User: The target is a four helix bundle protein from Bacteroidota: MHNFRQLQIWKEGMAIAKATYLLINILPSKEKFGLISQISRCAVSVPSNVAEGSSRSSNKEFGHFLSIALGSLFELETQLLLSADLGFLTSEHIESLLTEIIQLQKKISTFKKTLI

The starting design is a 91-residue minibinder: DDEEIGELFYLFGILYIDMALDDFPNAKGLKKLRKEIKKAIKNKDFALKNVVKAYKKLVKIMKKIPGIEPSLIDDTKDTLRFVKFLERHEQ

In silico complex, binder last:
């Protein structure tokens, strides 16, 4: 069993969840409420699936949970871009967070390949 | 660390409560739990077992609100499952 708290991909997932919460918290309007729900779900899902996958005994199971975390990162990226297109967020609001999300997508993809 | 994790998930709990209060502003159970969580945050009482207890209360309250969005209950339950996982793997 691996200590997931020491995994860089888990730490980055938690950092993304925190940054996402802070971003959502500065939004001024409840008209954005449904999209906020979807964004917060994706943000929590990333570190949750990394941690849960790391607790499994097989690399195949770990890889499956990493695929779920990766899907959540792509969904989060899409939802942040959609929020900007709809005028709920500015490009300045999401730029730093998007960079972190895209970097973690690449790290999880690479890490997953090491499990094959 | 577990204190930063506890604080973060209390804050997500407040987010879920505020989503529900937007549609149900007179939900006294939600207002009471919100105040309880705010007090825990102010006092830095971030033990994961207490965060789990707060989430269990939140799910129970939400299930009793007619017309509440099922997806909000599901999101809250998913977060509860993750916090319970973190609590079981606490150092």
């Amino acid at each position: 069993m691996h200590n997931f708290r020491q995994l860089q991909i888990w730490k980055e997932g938690m950092a993304i969840a925190k940054a996402t919460y802070l971003l959502i918290n500065i939004l001024p309007s409840k008209e954005k409420f449904g999209l906020i729900s979807q964004i917060s779900r994706c943000a929590v899902s990333v570190p949750s699936n990394v941690a849960e996958g790391s607790s499994r005994s097989s690399n195949k199971e770990f890889g499956h949970f990493l695929s779920i975390a990766l899907g959540s990162l792509f969904e989060l990226e899409t939802q942040l871009l959609l929020s900007a297109d709809l005028g709920f967020l500015t490009s300045e609001h999401i730029e730093s967070l998007l960079t972190e999300i895209i970097q973690l997508q690449k790290k999880i993809s690479t890490f997953k390949k090491t499990l094959i | 660390d577990d204190e930063e994790i506890g604080e973060l998930f209390y804050l997500f709990g407040i987010l879920y409560i505020d989503m529900a209060l937007d549609d149900f502003p007179n939900a006294k159970g939600l207002k009471k739990l919100r105040k309880e969580i705010k007090k825990a945050i102010k006092n830095k009482d971030f033990a994961l077992k207490n965060v789990v207890k707060a989430y269990k209360k939140l799910v129970k309250i939400m299930k009793k609100i007619p017309g509440i969005e099922p997806s909000l209950i599901d999101d809250t339950k998913d977060t509860l499952r993750f916090v319970k996982f973190l609590e079981r793997h606490e150092q």

Where do they meet?

Expert: Binder helix 1 lies against target Met14, Lys18, Tyr21, Ile24, Phe33 and Val44. Binder helix 4 reaches target Phe4, Arg5 and the helical stretch from Ser37 to Ser55. All structures and binding outcomes here are computed, not measured.

User: Is S71R likely to strengthen binding?

Expert: No, probably neutral, so it is set aside. Binder Ser71, in helix 4, only grazes target Arg41. Arginine puts a second positive charge beside that residue, with no evident net cost.

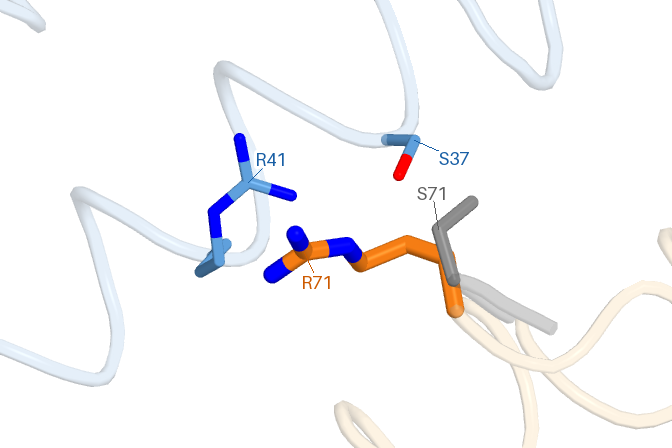
S71R is shown near target Ser37 and Arg41, with the old side chain gray, the new one orange and target residues blue. Throughout, dashed lines are the polar contacts of just the one model drawn; the text follows the consensus of the predictions, so the two can differ.

User: Would F82L help or hurt the interaction with the target?

Expert: Hurt, according to the prediction. Binder Phe82, in helix 4, rests against target Met14, Pro47 and Ser48, while leucine reaches only Ser48. The smaller side chain probably underfills this space, despite new packing along binder helix 1.

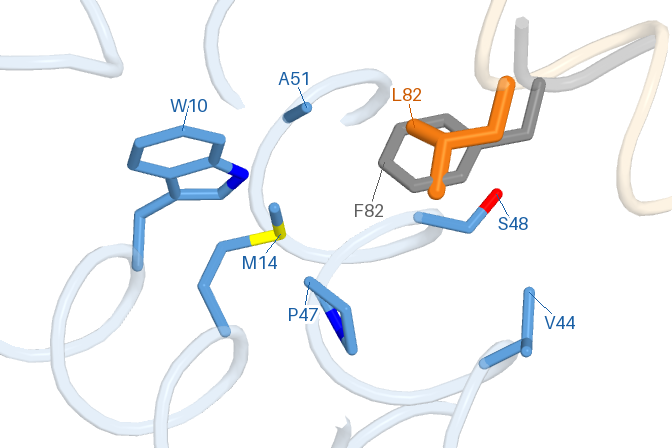
F82L is shown among target Trp10, Met14, Pro47 and Ser48.

User: I'm worried L11F/D18E might wreck binding. Should I be?

Expert: Yes, binding is predicted to worsen. In binder helix 1, position 11 keeps its contact with target Tyr21, and neither acid at 18 has a steady partner. Binder Asp75 and His89 lose their packing against target Arg41 and Phe4, respectively. Neither replacement can be blamed alone.

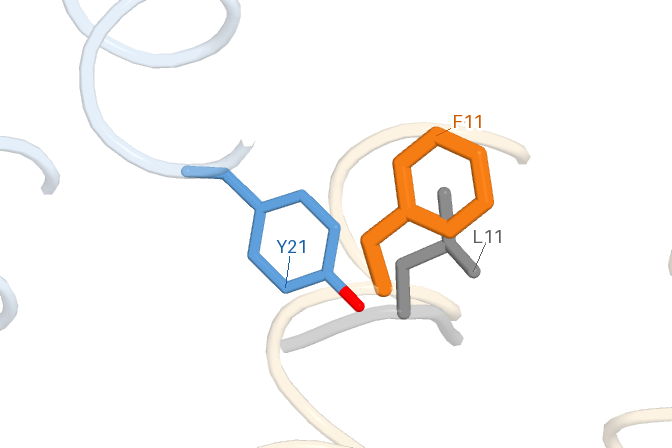
L11F is shown beside target Tyr21.

User: Does L11I confer improved recognition of the target?

Expert: No, predicted recognition worsens greatly. Isoleucine still meets target Tyr21, but binder Ile5 loses target Met14 and binder Met19 loses target Phe33. Isoleucine branches close to the backbone, which may disturb how helix 1 sits.

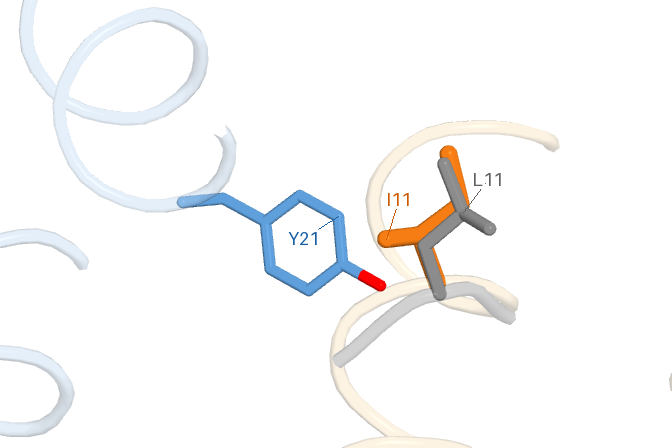
L11I is shown against target Tyr21.

User: Does binding survive D22Q intact?

Expert: Yes, and it is predicted to improve, making this the running best. Binder Asp22, in helix 1, has no steady partner, whereas glutamine lies against target Lys32. The longer, neutral side chain may reach this edge more easily, although binder Met19 loses target Phe33.

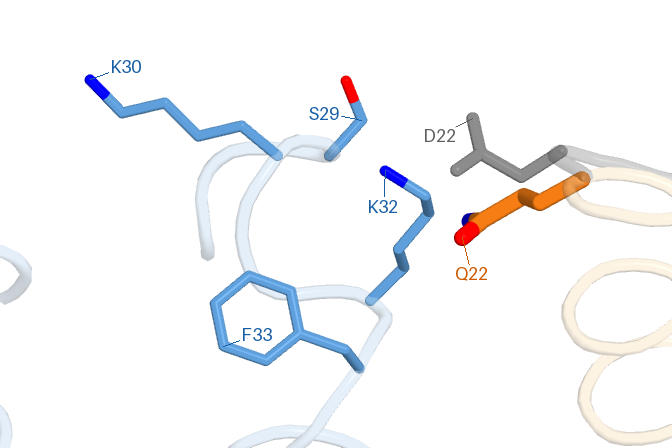
D22Q is shown near target Lys30, Lys32 and Phe33.

User: Is the L8N variant predicted to strengthen or weaken binding?

Expert: Predicted to weaken it greatly. Binder Leu8, in helix 1, leans on target Lys18. The variant cannot be placed reliably on the target, so its contacts are unknown. A short polar amide is plausibly a poor substitute for leucine against lysine's hydrocarbon stem.

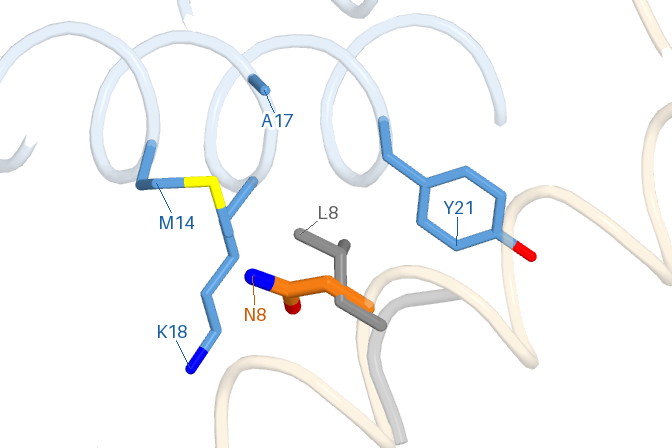
L8N is shown with target Met14, Ala17, Lys18 and Tyr21.

User: Is M19E/D23E likely to strengthen binding?

Expert: No, it probably weakens it severely. Binder Met19, in helix 1, covers target Ile36 and Ser37. Glutamate gives up Ile36 and hydrogen bonds to target Ser37 and the Gly34 backbone. Binder position 23 goes from brushing target Lys32 to resting on Phe33, and binder Gln22 loses Lys32. Charge on this greasy patch may cost more than the hydrogen bonds return, though the trial isolates neither replacement.

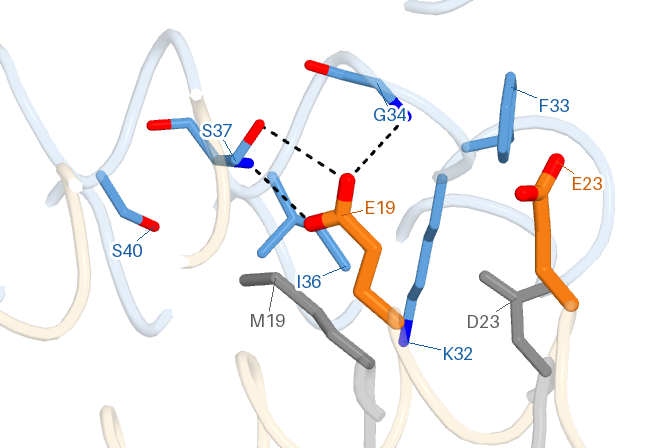
M19E/D23E is shown with target Lys32, Phe33, Gly34, Ile36 and Ser37.

User: Would D75N help or hurt the interaction?

Expert: It is expected to help, and joins D22Q in the running best. Binder Asp75, in helix 4, forms a salt bridge with target Arg41. Asparagine loses the bridge but stays against Arg41, and hydrogen bonds to the side chain and backbone of target Ser37. An amide can both donate and accept hydrogen bonds and is easier to bury than a charge, which may explain the gain.

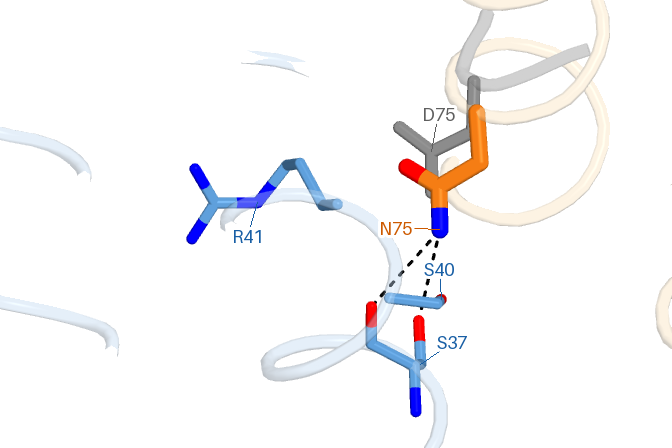
D75N is shown with target Ser37, Ser40 and Arg41.

User: I'm worried E69K might wreck binding. Should I be?

Expert: No, it seems to leave predicted binding alone, and the running best stands. Glu69, in a binder loop, rests on target Phe33, which lysine only skims. The sign of the charge appears unimportant here.

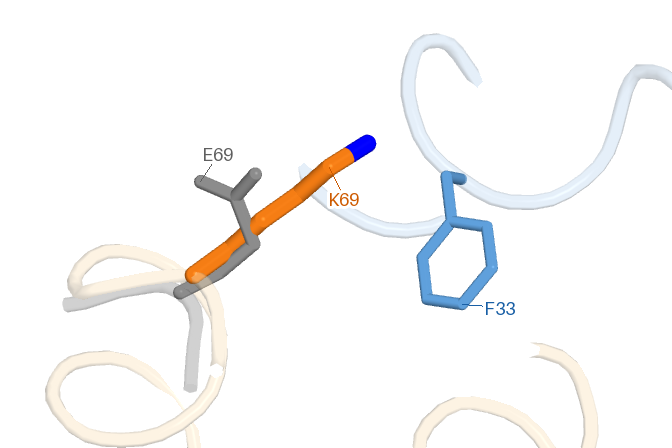
E69K is shown beside target Phe33.

User: Does F12V/F82W confer improved recognition?

Expert: No, modelled recognition worsens sharply. Binder Phe12, in helix 1, spans target Tyr21, Ser40 and Val44, while valine scarcely reaches Tyr21 and Val44. At binder position 82, tryptophan keeps target Ser48 but trades Met14 and Pro47 for Val44 and Ser45. Helix 1 also loses packing against target Met14, Lys18 and Ile24. A gap at one position, crowding at the other, or both could be responsible.

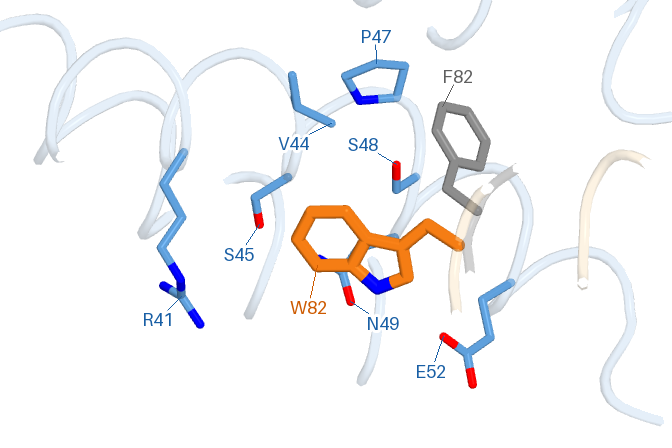
F82W is shown among target Val44, Ser45, Pro47 and Ser48.

User: Does binding survive L48F/D78L intact?

Expert: Yes, and computed binding improves, so both replacements enter the running best. Binder Asp78, in helix 4, has no lasting contact, but leucine settles against target Arg41, Val44 and Ser45. Binder position 48, in helix 3, goes from no steady contact to a faint touch on target Arg5. Binder Leu86 loses a backbone hydrogen bond to Arg5. The new nonpolar packing is a plausible cause, but neither replacement is tested alone.

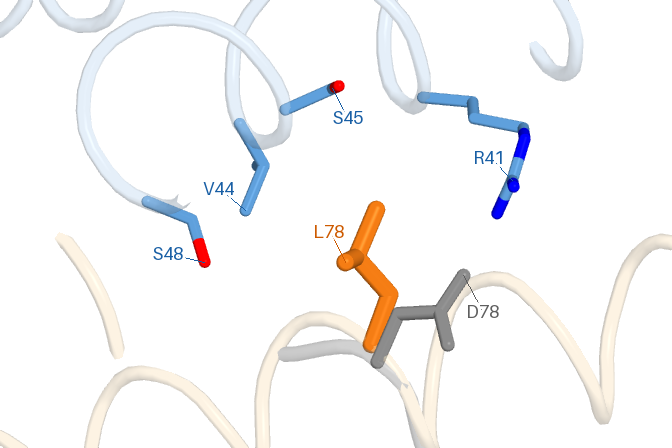
D78L is shown with target Arg41, Val44, Ser45 and Ser48.

User: Is the L15D variant predicted to strengthen or weaken binding?

Expert: Predicted to weaken it greatly. Binder Leu15, in helix 1, nestles against target Ile24 and Ile36. Aspartate leaves both, meeting target Tyr21 and hydrogen bonding to Asn25. That bond probably cannot repay the lost hydrophobic contact.

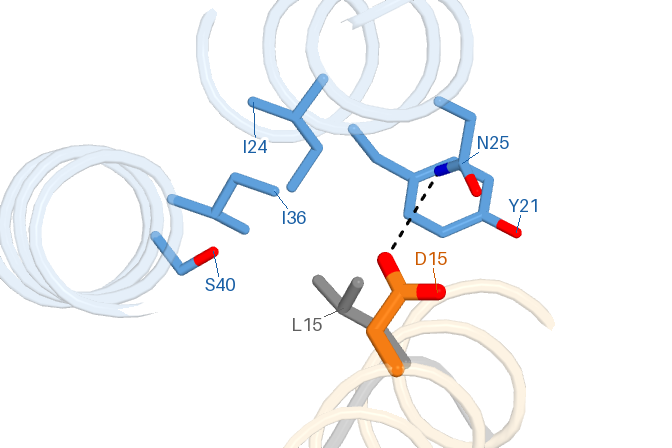
L15D is shown among target Tyr21, Ile24, Asn25 and Ile36.

User: Is H89N likely to strengthen binding?

Expert: No, probably neutral, so binder His89 stays in helix 4. Both residues lie against target Phe4 and make a backbone hydrogen bond with Arg5, suggesting that the histidine ring is dispensable.

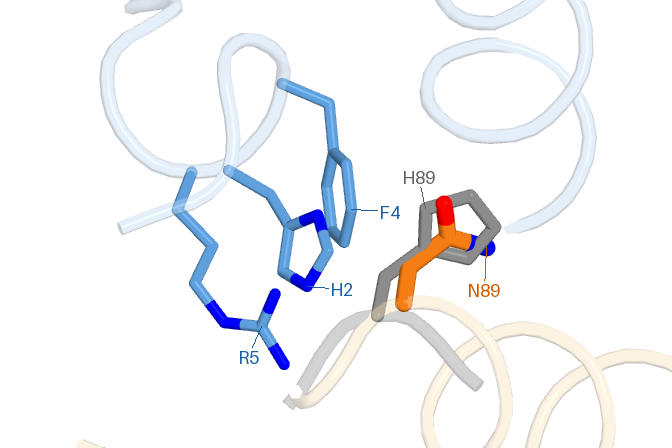
H89N is shown near target His2, Phe4 and Arg5.

User: Would Q91A help or hurt?

Expert: Neither, really, in the prediction, and it is not kept. The binder's last residue touches target Arg5 as either glutamine or alanine, so the amide seems to add little.

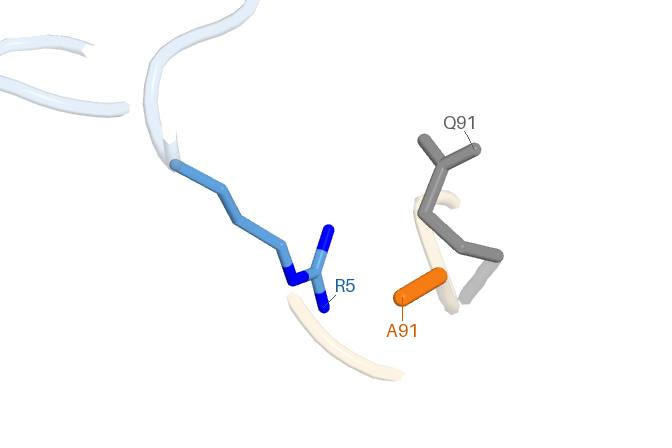
Q91A is shown beside target Arg5.

User: I'm worried T76S might wreck binding. Should I be?

Expert: No, predicted binding hardly moves, and the running best is unchanged. Neither threonine nor serine at this position in binder helix 4 steadily contacts the target.

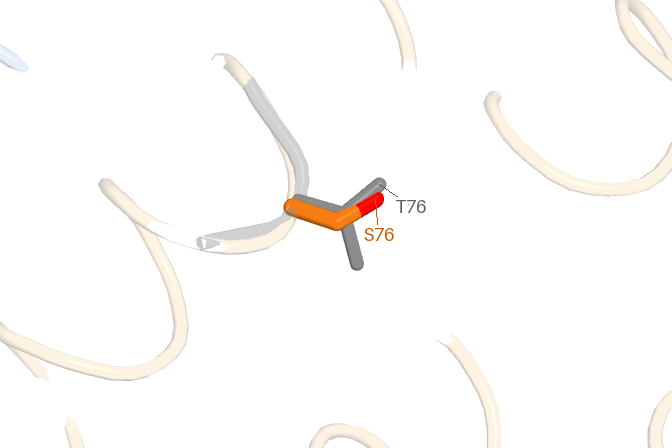
T76S is shown with no target residue close enough to draw.

User: Does L86F confer improved recognition?

Expert: No, computed recognition is about the same, so leucine stays. Binder Leu86, in helix 4, meets target Phe4, and phenylalanine adds Ser48 and Ala51. Other contacts come and go, with binder Leu8 losing target Tyr21 and binder Leu78 losing target Val44, so gains and losses may cancel.

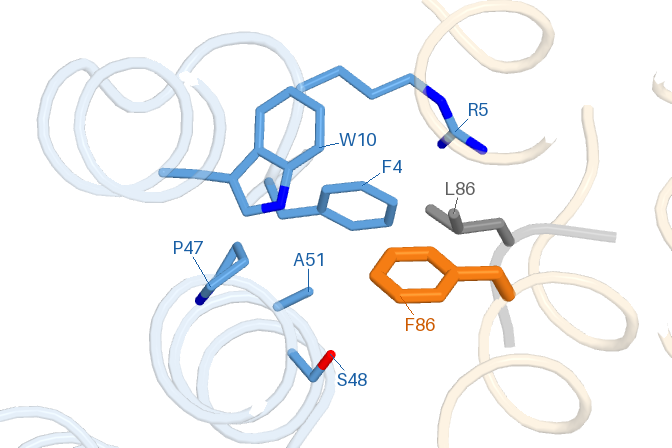
L86F is shown among target Phe4, Trp10, Ser48 and Ala51.

User: Does binding survive E69R intact?

Expert: Yes, it is predicted to be intact, with no gain to carry forward. Arginine lies on target Phe33 as the binder's glutamate does, again suggesting that this loop position accepts either charge.

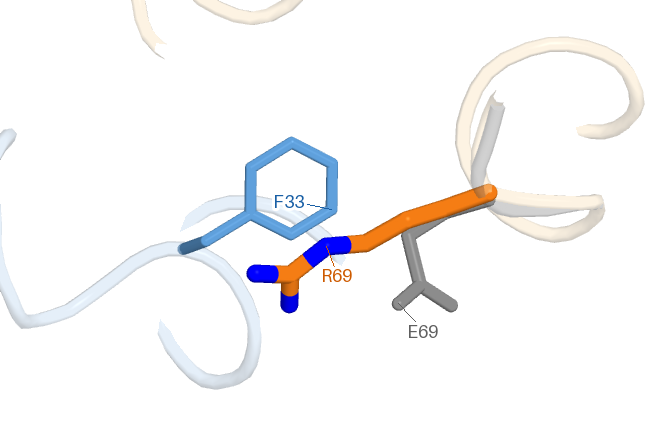
E69R is shown against target Phe33.

User: Is the L11K/Y55S variant predicted to strengthen or weaken binding?

Expert: Neither; predicted binding stays about the same, and the pair is left out. Binder Lys11 keeps the contact with target Tyr21, perhaps because its stem, like leucine and unlike isoleucine, has no branch next to the backbone. Binder position 55, in helix 3, has no steady partner either way. Elsewhere, binder Tyr16 gains a hydrogen bond to target Ser40, while binder Phe9 loses target Met14.

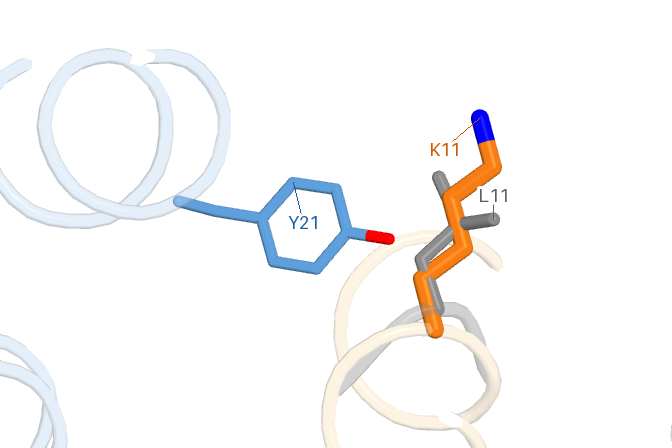
L11K is shown beside target Tyr21.

User: Which design is best overall?

Expert: The one carrying D22Q/L48F/D75N/D78L: DDEEIGELFYLFGILYIDMALQDFPNAKGLKKLRKEIKKAIKNKDFAFKNVVKAYKKLVKIMKKIPGIEPSLIDNTKLTLRFVKFLERHEQ

It is predicted to bind far better than the start, and its interface is modelled with confidence. In this model, binder Gln22 rests on target Lys30 instead of Lys32, so its exact partner is uncertain.

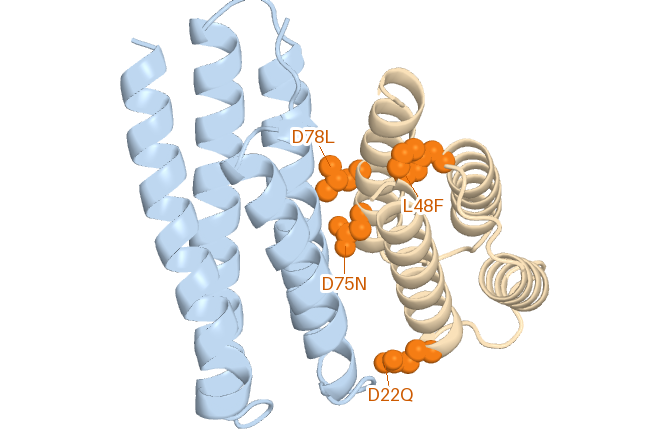
The final complex is shown with the target pale blue, the binder pale orange and the D22Q/L48F/D75N/D78L side chains as orange spheres.

User: What does this target want from a binder?

Expert: The predictions favor a largely hydrophobic face across two helices. On binder helix 1, that means leucine at 8 against target Lys18 and Tyr21, phenylalanine at 12 across Tyr21 and Val44, leucine at 15 against Ile24 and Ile36, and methionine at 19 by Phe33 and Ile36. On binder helix 4, they favor phenylalanine at 82 against target Met14 and Pro47. Binder Phe85 also covers target Phe4 and Ala51, though no trial varies it.

Neutral amides are favored over aspartate at binder positions 22 and 75, the latter hydrogen bonding to target Ser37. Leucine at binder 78, over target Arg41 and Val44, is favored together with phenylalanine at binder 48. The evidence for 12, 19, 48 and 78 comes only from paired replacements. Binder positions 69, 71, 76, 86, 89 and 91 tolerate the replacements tried, without predicted gain.

The predictions argue against short polar or acidic side chains in place of binder Leu8 and Leu15, isoleucine at 11 and leucine at 82, as well as the pairs L11F/D18E, M19E/D23E and F12V/F82W. They favor keeping hydrophobic packing over trading it for new hydrogen bonds.